# Learning a Grass-Family ATPase Surface, One Variant at a Time

The target is an AAA+ ATPase domain-containing protein from Poales, the plant order that includes the grasses. Proteins of this family bind ATP and use its hydrolysis to drive mechanical work. The binder is a 92-residue minibinder. The structures here are computed, and so are the effects on binding; none of it has been tested by experiment.

Target sequence: MAAAPSRCLLVTGPPGVGKTTLVMRVFEALRAYHPHLSIRGFYTREVRESGERVGFEVVTLDGRSGPLASSKVSSCESFTWPTVGKYKVDIASFELLALPELQVKEDTDLFIIDEVGKMELFCSAFFPAVMRVIESNIPVLATIPAPRLGRDIPGVARLRNHPGAVIDTLNTGNRDAMREGIYNQLSSLLQKR

Starting binder sequence: NEEELRAYEAFARQLKDFLDDEFAIDQFFYLYFDDDDDDDDDGAATEARRERLAEILQNPNYGKEEKAFLVAEFIYQLRRLRAEARRARAAQ

Here is the predicted structure of the unmutated complex.
């Protein structure tokens, strides 16, 4: 009996290696060549002021955006916010933007999730939503961080070891080949219905 | 302090979902305690803080919302103390 093709594609690799760029180029190609697909989810991007990185924002695939984390937050409410490095994590903003995009709807063809990482996982409803997406059998392209000091965040470890997941490790030498391979896998999978 | 109460309530709501099962609790501890936020090199103080949190979480006299508020207050106090310590080091 032949194994069914994987419907959950995970891209891992060190910070700054190009995981978001890969995911967005795959998304752009899918949108250009398969314009009728319903693709939901989000990606993250850096926010810079005068060349200095001051934070990150979450961007839905339909273009709405808001803060994920910032070094420039000084409100009284932010005193209780989680901190990662110099950045305070705006859980409420992430929850408001990202979780509606992870609702499993019958018409959704593909989920894109960039990233299931430390900042995002401070939102306690996020990991359960990710698992519902993965277990829905709707195809998923997601990024996860590389292990730190040989360890994963528990939710990341569960994804990495999920029997329905295929993990590709991105590095500077394989970026183009991996992007093309992932696009071809998703294009074939989405035509199969 | 209405703003502080609102901040505690928002934080407590996020913590409630971490307190429902062992996996969620394990992730909570990893995210809030098991990384580079321990700058002061004090392993005994860190272990004592974890033990106090475990006592709150295991106390049968507290409901889930009460546990969430107690944990939120504990983390708030811990962050305030660490911010004070960082300012003291920066002033040297």
């Amino acid at each position: 009996m032949a194994a069914a093709p994987s419907r959950c594609l995970l891209v891992t690799g060190p910070p700054g290696v190009g995981k978001t760029t890969l995911v967005m180029r795959v998304f752009e190609a899918l949108r250009a060549y398969h314009p009728h697909l319903s693709i939901r989810g989000f990606y993250t991007r850096e926010v810079r002021e005068s060349g200095e990185r001051v934070g990150f924002e979450v961007v839905t695939l339909d273009g709405r955006s808001g803060p994920l984390a910032s070094s420039k937050v000084s409100s009284c409410e932010s005193f209780t916010w989680p901190t990662v490095g110099k950045y305070k994590v705006d859980i409420a903003s992430f929850e408001l933007l990202a979780l509606p995009e992870l609702q499993v709807k019958e018409d959704t063809d593909l989920f894109i999730i960039d990233e299931v990482g430390k900042m995002e996982l401070f939102c306690s409803a996020f990991f359960p939503a990710v698992m519902r997406v993965i277990e829905s059998n709707i195809p998923v392209l997601a990024t996860i961080p590389a292990p730190r000091l040989g360890r994963d965040i528990p939710g990341v470890a569960r994804l990495r070891n999920h029997p329905g997941a295929v993990i590709d490790t991105l590095n500077t030498g394989n970026r183009d080949a991996m992007r093309e391979g992932i696009y071809n896998q998703l294009s074939s999978l989405l035509q199969k219905r | 302090n209405e703003e502080e109460l609102r901040a505690y309530e928002a934080f407590a709501r996020q913590l409630k979902d971490f307190l429902d099962d062992e996996f969620a609790i394990d992730q909570f501890f990893y995210l809030y305690f098991d990384d580079d936020d321990d700058d002061d090199d004090d392993g005994a103080a860190t272990e004592a803080r974890r033990e106090r949190l475990a006592e709150i979480l295991q106390n049968p006299n507290y409901g889930k919302e009460e546990k969430a508020f107690l944990v939120a207050e504990f983390i708030y106090q811990l962050r305030r103390l660490r911010a004070e310590a960082r300012r003291a080091r920066a002033a040297q």

The target site combines several kinds of surface. Phe79, Ile91, Leu121, Phe122, Phe127, Ile153 and Pro154 offer nonpolar contact. Lys118, Arg148, Arg151 and Arg158 carry positive charge, while Glu95 is acidic. Thr80 and Ser124 add small polar groups. The starting binder meets this surface with helices 1, 2 and 4 and an acidic loop after helix 2. Each variant below is compared with the best design so far, which at first is the starting design.

## Leu31Lys + Tyr32Leu

Per the model, Leu31Lys + Tyr32Leu probably lowers affinity for the target, and by a large margin. Both binder residues sit on helix 2. Leu31 packs against the target's Lys118, Leu121, Phe122 and Ile153, and Tyr32 against Pro82 and Phe122. In the variant, the model can't place the binder reliably, so no new contacts can be read. A charged lysine probably suits this largely nonpolar patch poorly, though the pair doesn't show how much each substitution matters. The starting design is kept.

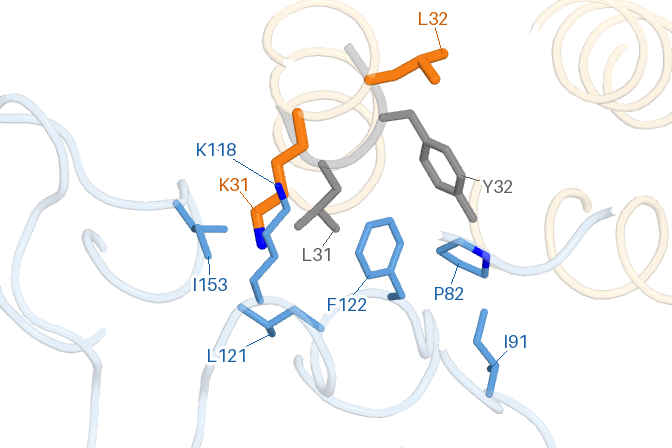
Leu31Lys + Tyr32Leu, with the old side chains gray, the new ones orange and target residues Pro82, Ile91, Lys118, Leu121, Phe122 and Ile153 blue; the variant is laid onto the earlier design's pose. Here and below, any dashes link polar atoms that lie close in one sampled model; the text goes by what most predictions agree on, which may be fewer bonds.

## Asp34Met + Asp41Met

The predicted effect of Asp34Met + Asp41Met is favorable for binding, a plain gain. Both residues lie in the binder's acidic loop. Asp34 forms a salt bridge with the target's Arg151, and Met34 makes no lasting contact. Asp41 touches nothing steadily, while Met41 packs on Arg151. Nearby, binder Asp35 loses its salt bridge with Lys118, but Asp37 gains one with Arg148. Methionine's long nonpolar side chain may suit the length of Arg151, but the contacts don't settle why the pair gains. Both substitutions are carried forward.

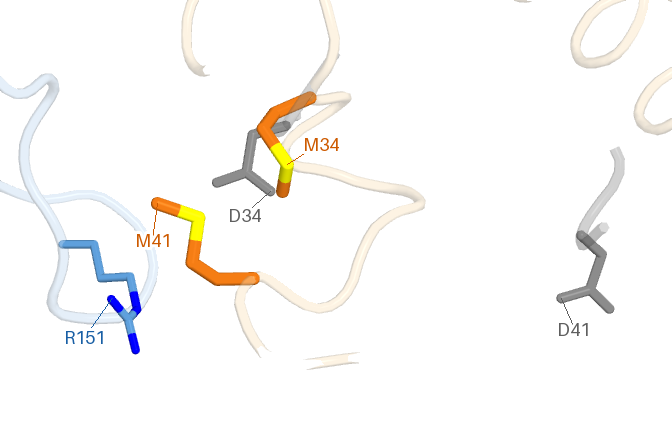
Asp34Met + Asp41Met beside target residue Arg151.

## Ala7Gln + Phe28Met + Asp42Thr

Predicted effect on affinity, Ala7Gln + Phe28Met + Asp42Thr: beneficial, and large. Ala7, on helix 1, packs on the target's Glu77 and Phe79. The Gln7 side chain still packs on Phe79 and also hydrogen bonds to the backbone of Cys76 and Phe79. Position 28, on helix 2, has no steady target contact before or after. In the loop, Asp42 gives up a salt bridge with Arg151, and Thr42 doesn't replace it. Glutamine's polar amide, which alanine lacks, may contribute, but the three substitutions aren't separated. All three are carried forward.

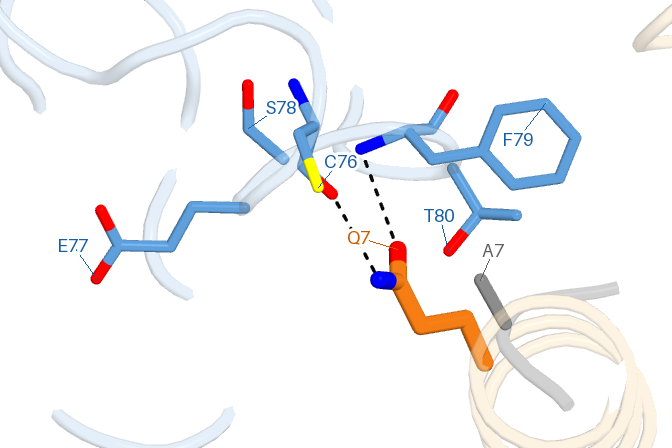
Ala7Gln near target residues Cys76, Glu77, Ser78, Phe79 and Thr80.

## Arg6Leu + Thr46Phe

Arg6Leu + Thr46Phe is predicted to be unfavorable for binding, strongly so. Position 6, on helix 1, doesn't contact the target with either side chain. Thr46, on helix 3, has no steady contact either, whereas Phe46 packs on the target's Arg151. Binder Asp39 also gains a salt bridge with Arg148. Meanwhile Gln7 loses its hydrogen bond to the Phe79 backbone, and Gln14 loses its packing on Ile91 and a backbone hydrogen bond to Ser124. The contacts don't fully explain so large a drop. Neither substitution is kept.

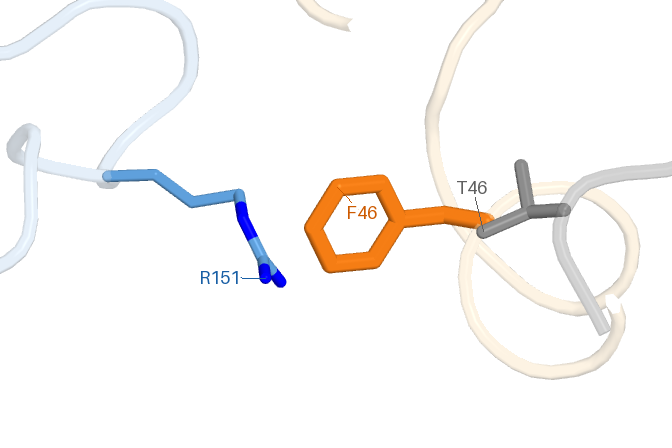
Thr46Phe near target residue Arg151.

## Glu3Arg + Phe11Ile + Thr46Phe

Let's talk about Glu3Arg + Phe11Ile + Thr46Phe. It is predicted to hurt binding to the target, again by a large margin. Phe11, on helix 1, packs on the target's Thr80, but Ile11 makes no steady contact here. Arg3 only grazes Phe79, and Phe46 only grazes Arg151. The whole binder shifts on the target, and Gln14 again loses its packing on Ile91 and its backbone hydrogen bond to Ser124. With the pose moved, the loss can't be assigned to any one substitution. The best design so far stays as it was.

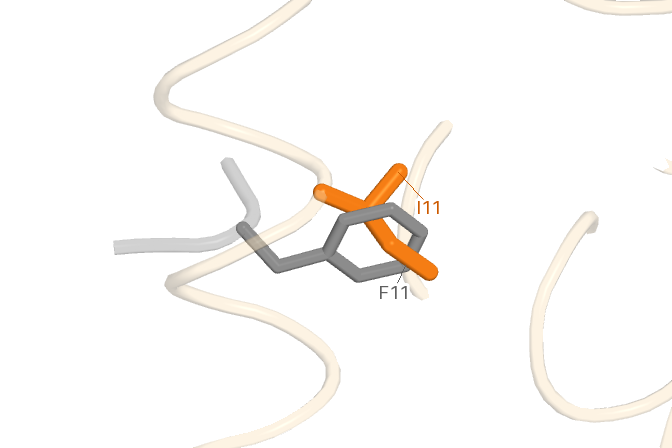
Phe11Ile, with the old binder laid onto the new pose; no target residue is close enough to be drawn.

## Tyr8Lys + Gln14Arg + Phe29Leu

Per the model, Tyr8Lys + Gln14Arg + Phe29Leu probably lowers affinity for the target, by a large margin. On helix 1, both Tyr8 and Lys8 pack on the target's Phe79. Gln14 packs on Ile91 and hydrogen bonds to Glu95 and Ser124. Arg14 packs on Ala92 instead and forms a salt bridge with Glu95, but its hydrogen bonds to Ser124 are gone. Position 29, on helix 2, has no steady contact in either design. The new charge pairing may not repay the lost polar contacts, although the other substitutions could also contribute. None is carried forward.

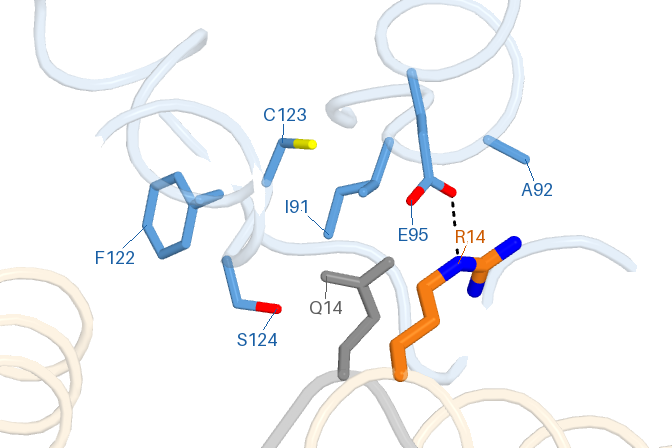
Gln14Arg near target residues Ile91, Ala92, Glu95, Phe122, Cys123 and Ser124.

## Arg6Leu + Gln14Arg

The predicted effect of Arg6Leu + Gln14Arg is unfavorable for binding, and large. Arg14 keeps the packing on the target's Ile91 and forms a salt bridge with Glu95, but again loses the hydrogen bonds to Ser124. Position 6 still makes no steady contact. Around them, binder Phe11 stops packing on Thr80, and Asp17 loses its hydrogen bond to Ser124. The weaker polar contact at Ser124 may matter, but the pair doesn't isolate it. The best design so far is unchanged.

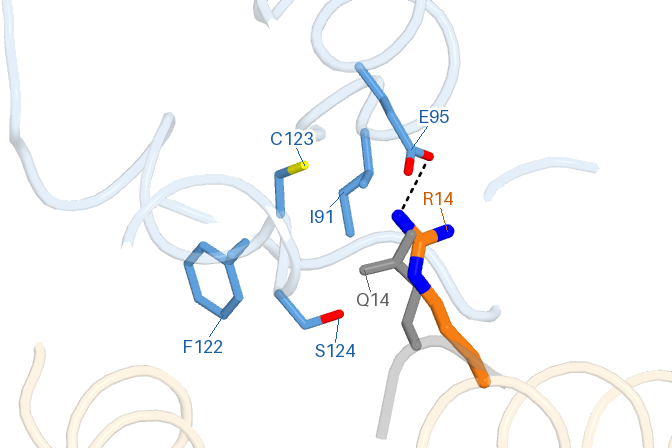
Gln14Arg near target residues Ile91, Glu95, Phe122, Cys123 and Ser124.

## Phe11Gln + Phe23Glu + Asp36Trp

Predicted effect on affinity, Phe11Gln + Phe23Glu + Asp36Trp: detrimental, a plain loss. Gln11 still packs on the target's Thr80, as Phe11 does. Phe23, on helix 2, packs on Phe127, Pro154, Gly155 and Arg158; Glu23 keeps only Arg158, now with a salt bridge. In the loop, Asp36 pairs with Lys118 and packs on Arg148. Trp36 packs on Arg148 and Ile153, and its backbone hydrogen bonds to Arg148. Replacing a nonpolar ring with a charged group at position 23 may cost more than the salt bridge returns, though three changes are mixed here. None is kept.

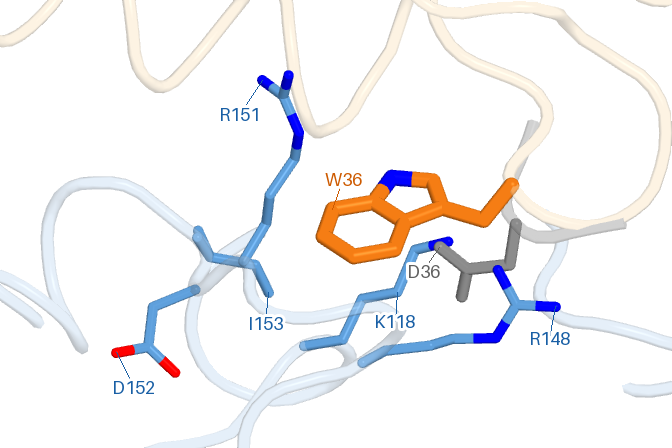
Asp36Trp near target residues Lys118, Arg148, Arg151, Asp152 and Ile153.

## Phe11Ile + Met34Tyr

Phe11Ile + Met34Tyr is predicted to be favorable for binding, a plain gain. This time Ile11 packs on the target's Thr80, just as Phe11 did. Met34 had only grazed Arg151, and Tyr34 makes no steady contact. Binder Gln7 and Ala10 now pack on Thr80 as well, and the Gln14 side chain hydrogen bonds to the Thr80 backbone. In exchange, Gln7 loses its hydrogen bonds to the backbone of Cys76 and Phe79. The fuller contact with Thr80 may help, but the two substitutions aren't separated. Both are carried forward.

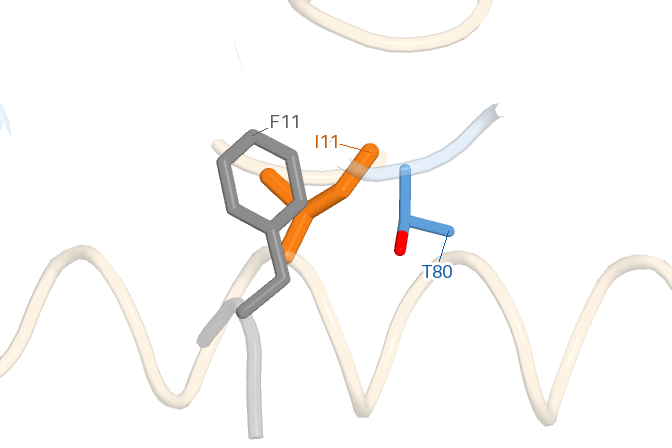
Phe11Ile near target residue Thr80.

## Glu3Arg + Gln14Arg

Let's talk about Glu3Arg + Gln14Arg. It isn't predicted to change binding to the target noticeably. Arg14 keeps the side-chain hydrogen bond to the target's Thr80 backbone, adds one to the Thr80 side chain, and packs on Thr80, Trp81 and Ile91. Position 3 has no steady contact. Binder Arg79 gains a hydrogen bond to the Trp81 backbone, while Ala10 stops packing on Thr80. The gains and losses may roughly cancel. The best design so far keeps Glu3 and Gln14.

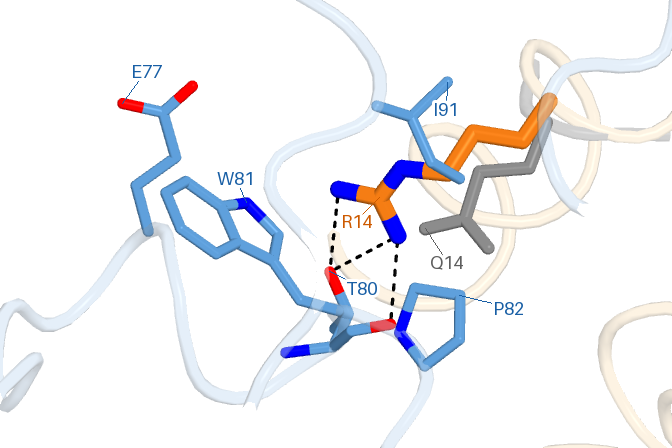
Gln14Arg near target residues Glu77, Thr80, Trp81, Pro82 and Ile91.

## Gln14Arg + Phe33Leu

Per the model, Gln14Arg + Phe33Leu probably lowers affinity for the target, a plain loss. Arg14 again hydrogen bonds to both the backbone and side chain of the target's Thr80 and packs on Thr80 and Ile91. Position 33, on helix 2, has no steady target contact with either residue. Since Arg14 came out about even in the previous variant, Phe33Leu is the likelier source of the loss. The contacts don't show how it would act. Neither substitution is kept.

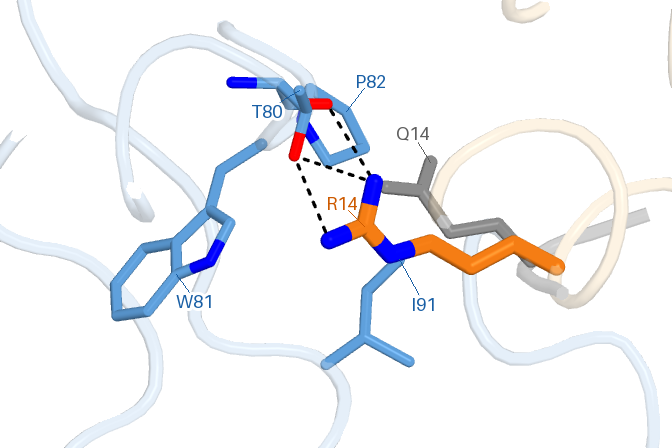
Gln14Arg near target residues Thr80, Trp81, Pro82 and Ile91.

## Gln14Arg + Leu57Val

The predicted effect of Gln14Arg + Leu57Val is neutral for binding. Arg14 makes the same hydrogen bonds to the target's Thr80 and packs on Thr80, Trp81 and Ile91. Position 57, on helix 3, touches nothing on the target before or after. Binder Arg79 now packs on Thr80 and hydrogen bonds to the Trp81 backbone, while Ala10 loses its packing on Thr80. Arginine's extra polar contacts seem to bring no net benefit here. Gln14 and Leu57 stay.

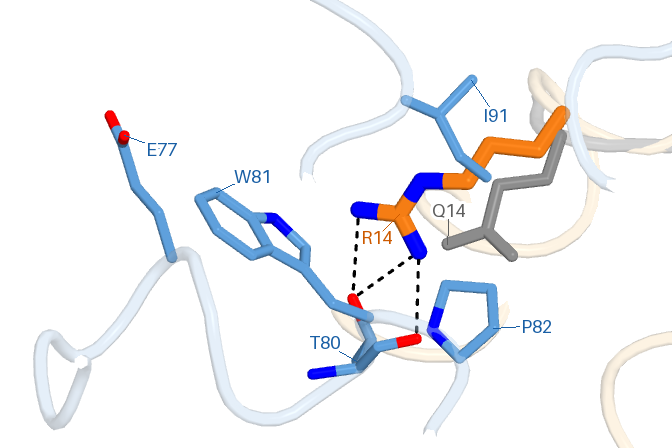
Gln14Arg near target residues Glu77, Thr80, Trp81, Pro82 and Ile91.

## Phe23Ala + Leu31Gln

Predicted effect on affinity, Phe23Ala + Leu31Gln: detrimental, by a large margin. Both residues are on helix 2. Phe23 packs on the target's Phe127, Pro154 and Arg158, and Leu31 on Leu121, Phe122 and Ile153. With both replaced, the model no longer settles on a dependable placement, so the new side chains' contacts can't be described. Alanine is much smaller than phenylalanine and glutamine is polar, so the loss of nonpolar contact is a likely cause. The best design so far keeps Phe23 and Leu31.

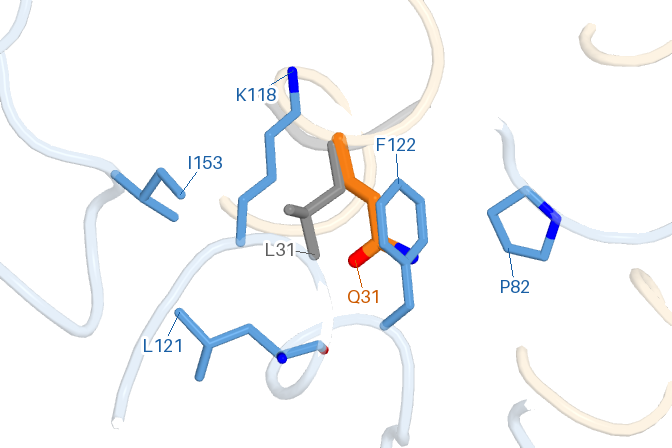
Leu31Gln near target residues Pro82, Lys118, Leu121, Phe122 and Ile153, with the variant laid onto the earlier design's pose.

## Lys16Leu + Leu31Ile + Met41Leu

Lys16Leu + Leu31Ile + Met41Leu is predicted to be unfavorable for binding, strongly so. Lys16, on helix 1, forms a salt bridge with the target's Glu95. Leu31 packs on Leu121, Phe122 and Ile153, and Met41 on Arg151. The variant's placement is too uncertain to show what replaces these contacts. Leucine can't make the salt bridge that Lys16 does, which may be part of the loss, but the other two substitutions can't be cleared. None is carried forward.

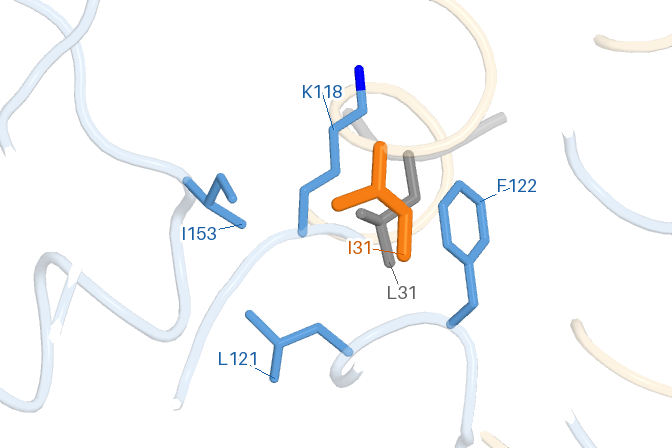
Leu31Ile near target residues Lys118, Leu121, Phe122 and Ile153.

## Gln7Arg + Phe18Leu

Let's talk about Gln7Arg + Phe18Leu. It is predicted to hurt binding to the target, by a large margin. Both residues are on helix 1. Gln7 packs on the target's Thr80, and Arg7 packs on Phe79 as well. Phe18 packs on Phe122 and Ser124, but Leu18 reaches only Ser124. Binder Asp17 also loses its hydrogen bond to Ser124 and its packing there. Leucine is smaller and lacks an aromatic ring, so the lost contact with Phe122 may matter, though Gln7Arg isn't ruled out. Gln7 and Phe18 stay.

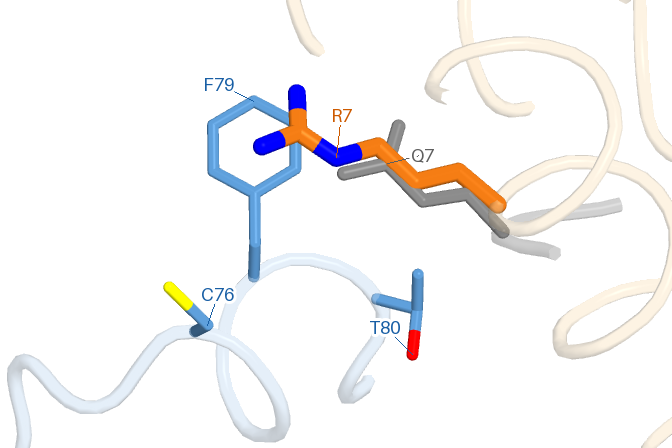
Gln7Arg near target residues Cys76, Phe79 and Thr80.

## Gln14Arg + Arg79His

Per the model, Gln14Arg + Arg79His probably does not alter affinity for the target. Arg14 hydrogen bonds to the target's Thr80 through its side chain and to Ser124 through its backbone, and it packs on Trp81 and Ile91. On helix 4, Arg79 hydrogen bonds to the Thr80 backbone; His79 does so to the Phe79 backbone and packs on Phe79. Both side chains at position 79 can hydrogen bond, which may help explain the even result. The best design so far is retained.

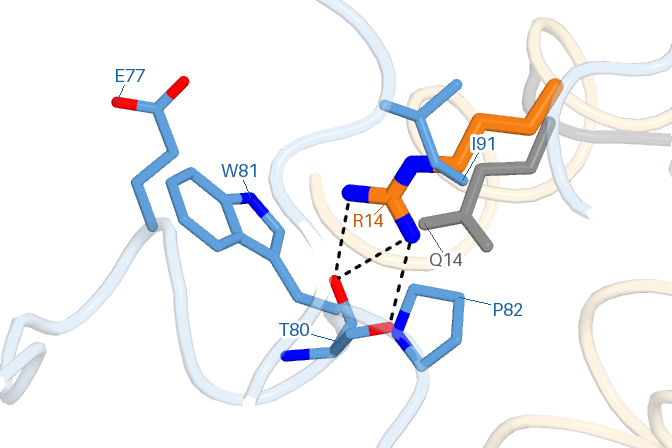
Gln14Arg near target residues Glu77, Thr80, Trp81, Pro82 and Ile91.

## The design that emerges

The overall best is the design reached with Phe11Ile + Met34Tyr. Relative to the start it carries Ala7Gln, Phe11Ile, Phe28Met, Asp34Tyr, Asp41Met and Asp42Thr, and its predicted binding is far better.

Final binder sequence: NEEELRQYEAIARQLKDFLDDEFAIDQMFYLYFYDDDDDDMTGAATEARRERLAEILQNPNYGKEEKAFLVAEFIYQLRRLRAEARRARAAQ

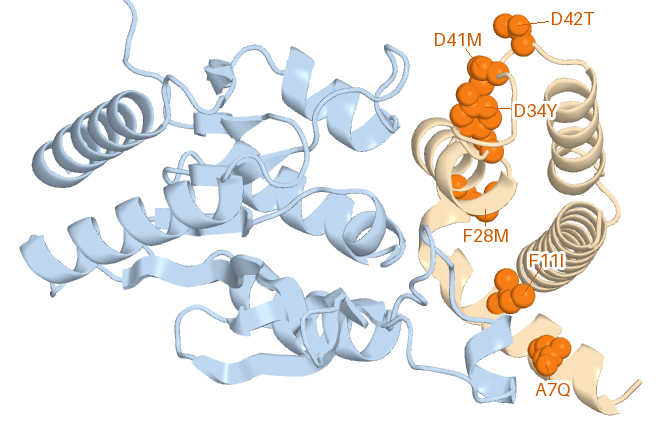
The whole final complex, with the target pale blue, the binder pale orange and the side chains that differ from the start shown as orange spheres.

## What this target wants from a binder

The predictions favor a nonpolar core on helix 2. Leu31 faces the target's Leu121, Phe122 and Ile153, and Phe23 faces Phe127, Pro154 and Arg158. Every variant that altered either one is predicted to do worse, always alongside other substitutions. Lysine, glutamine and even isoleucine are poor bets at position 31, as are glutamate and alanine at 23. Phe18, on helix 1, looks worth keeping for Phe122.

Around Thr80, helix 1 seems to want compact packing and hydrogen bonding. Ile11 works in the final setting, though not in an earlier combination. Gln14 and Arg14 come out about even there, unless Phe33 is also changed. Gln7 belongs to a strongly favorable set, and arginine in its place is a risk. Lys16 matches the acidic Glu95 and is best left alone.

In the loop, acidic residues are not equally useful. Asp36 and Asp37 pair with Arg148 in the final model, while the gains came with Asp34, Asp41 and Asp42 replaced. Met41 offers nonpolar contact to Arg151. Residues that never touch the target also deserve care: variants with Arg6Leu or Phe33Leu are predicted to lose affinity, for reasons the contacts don't reveal.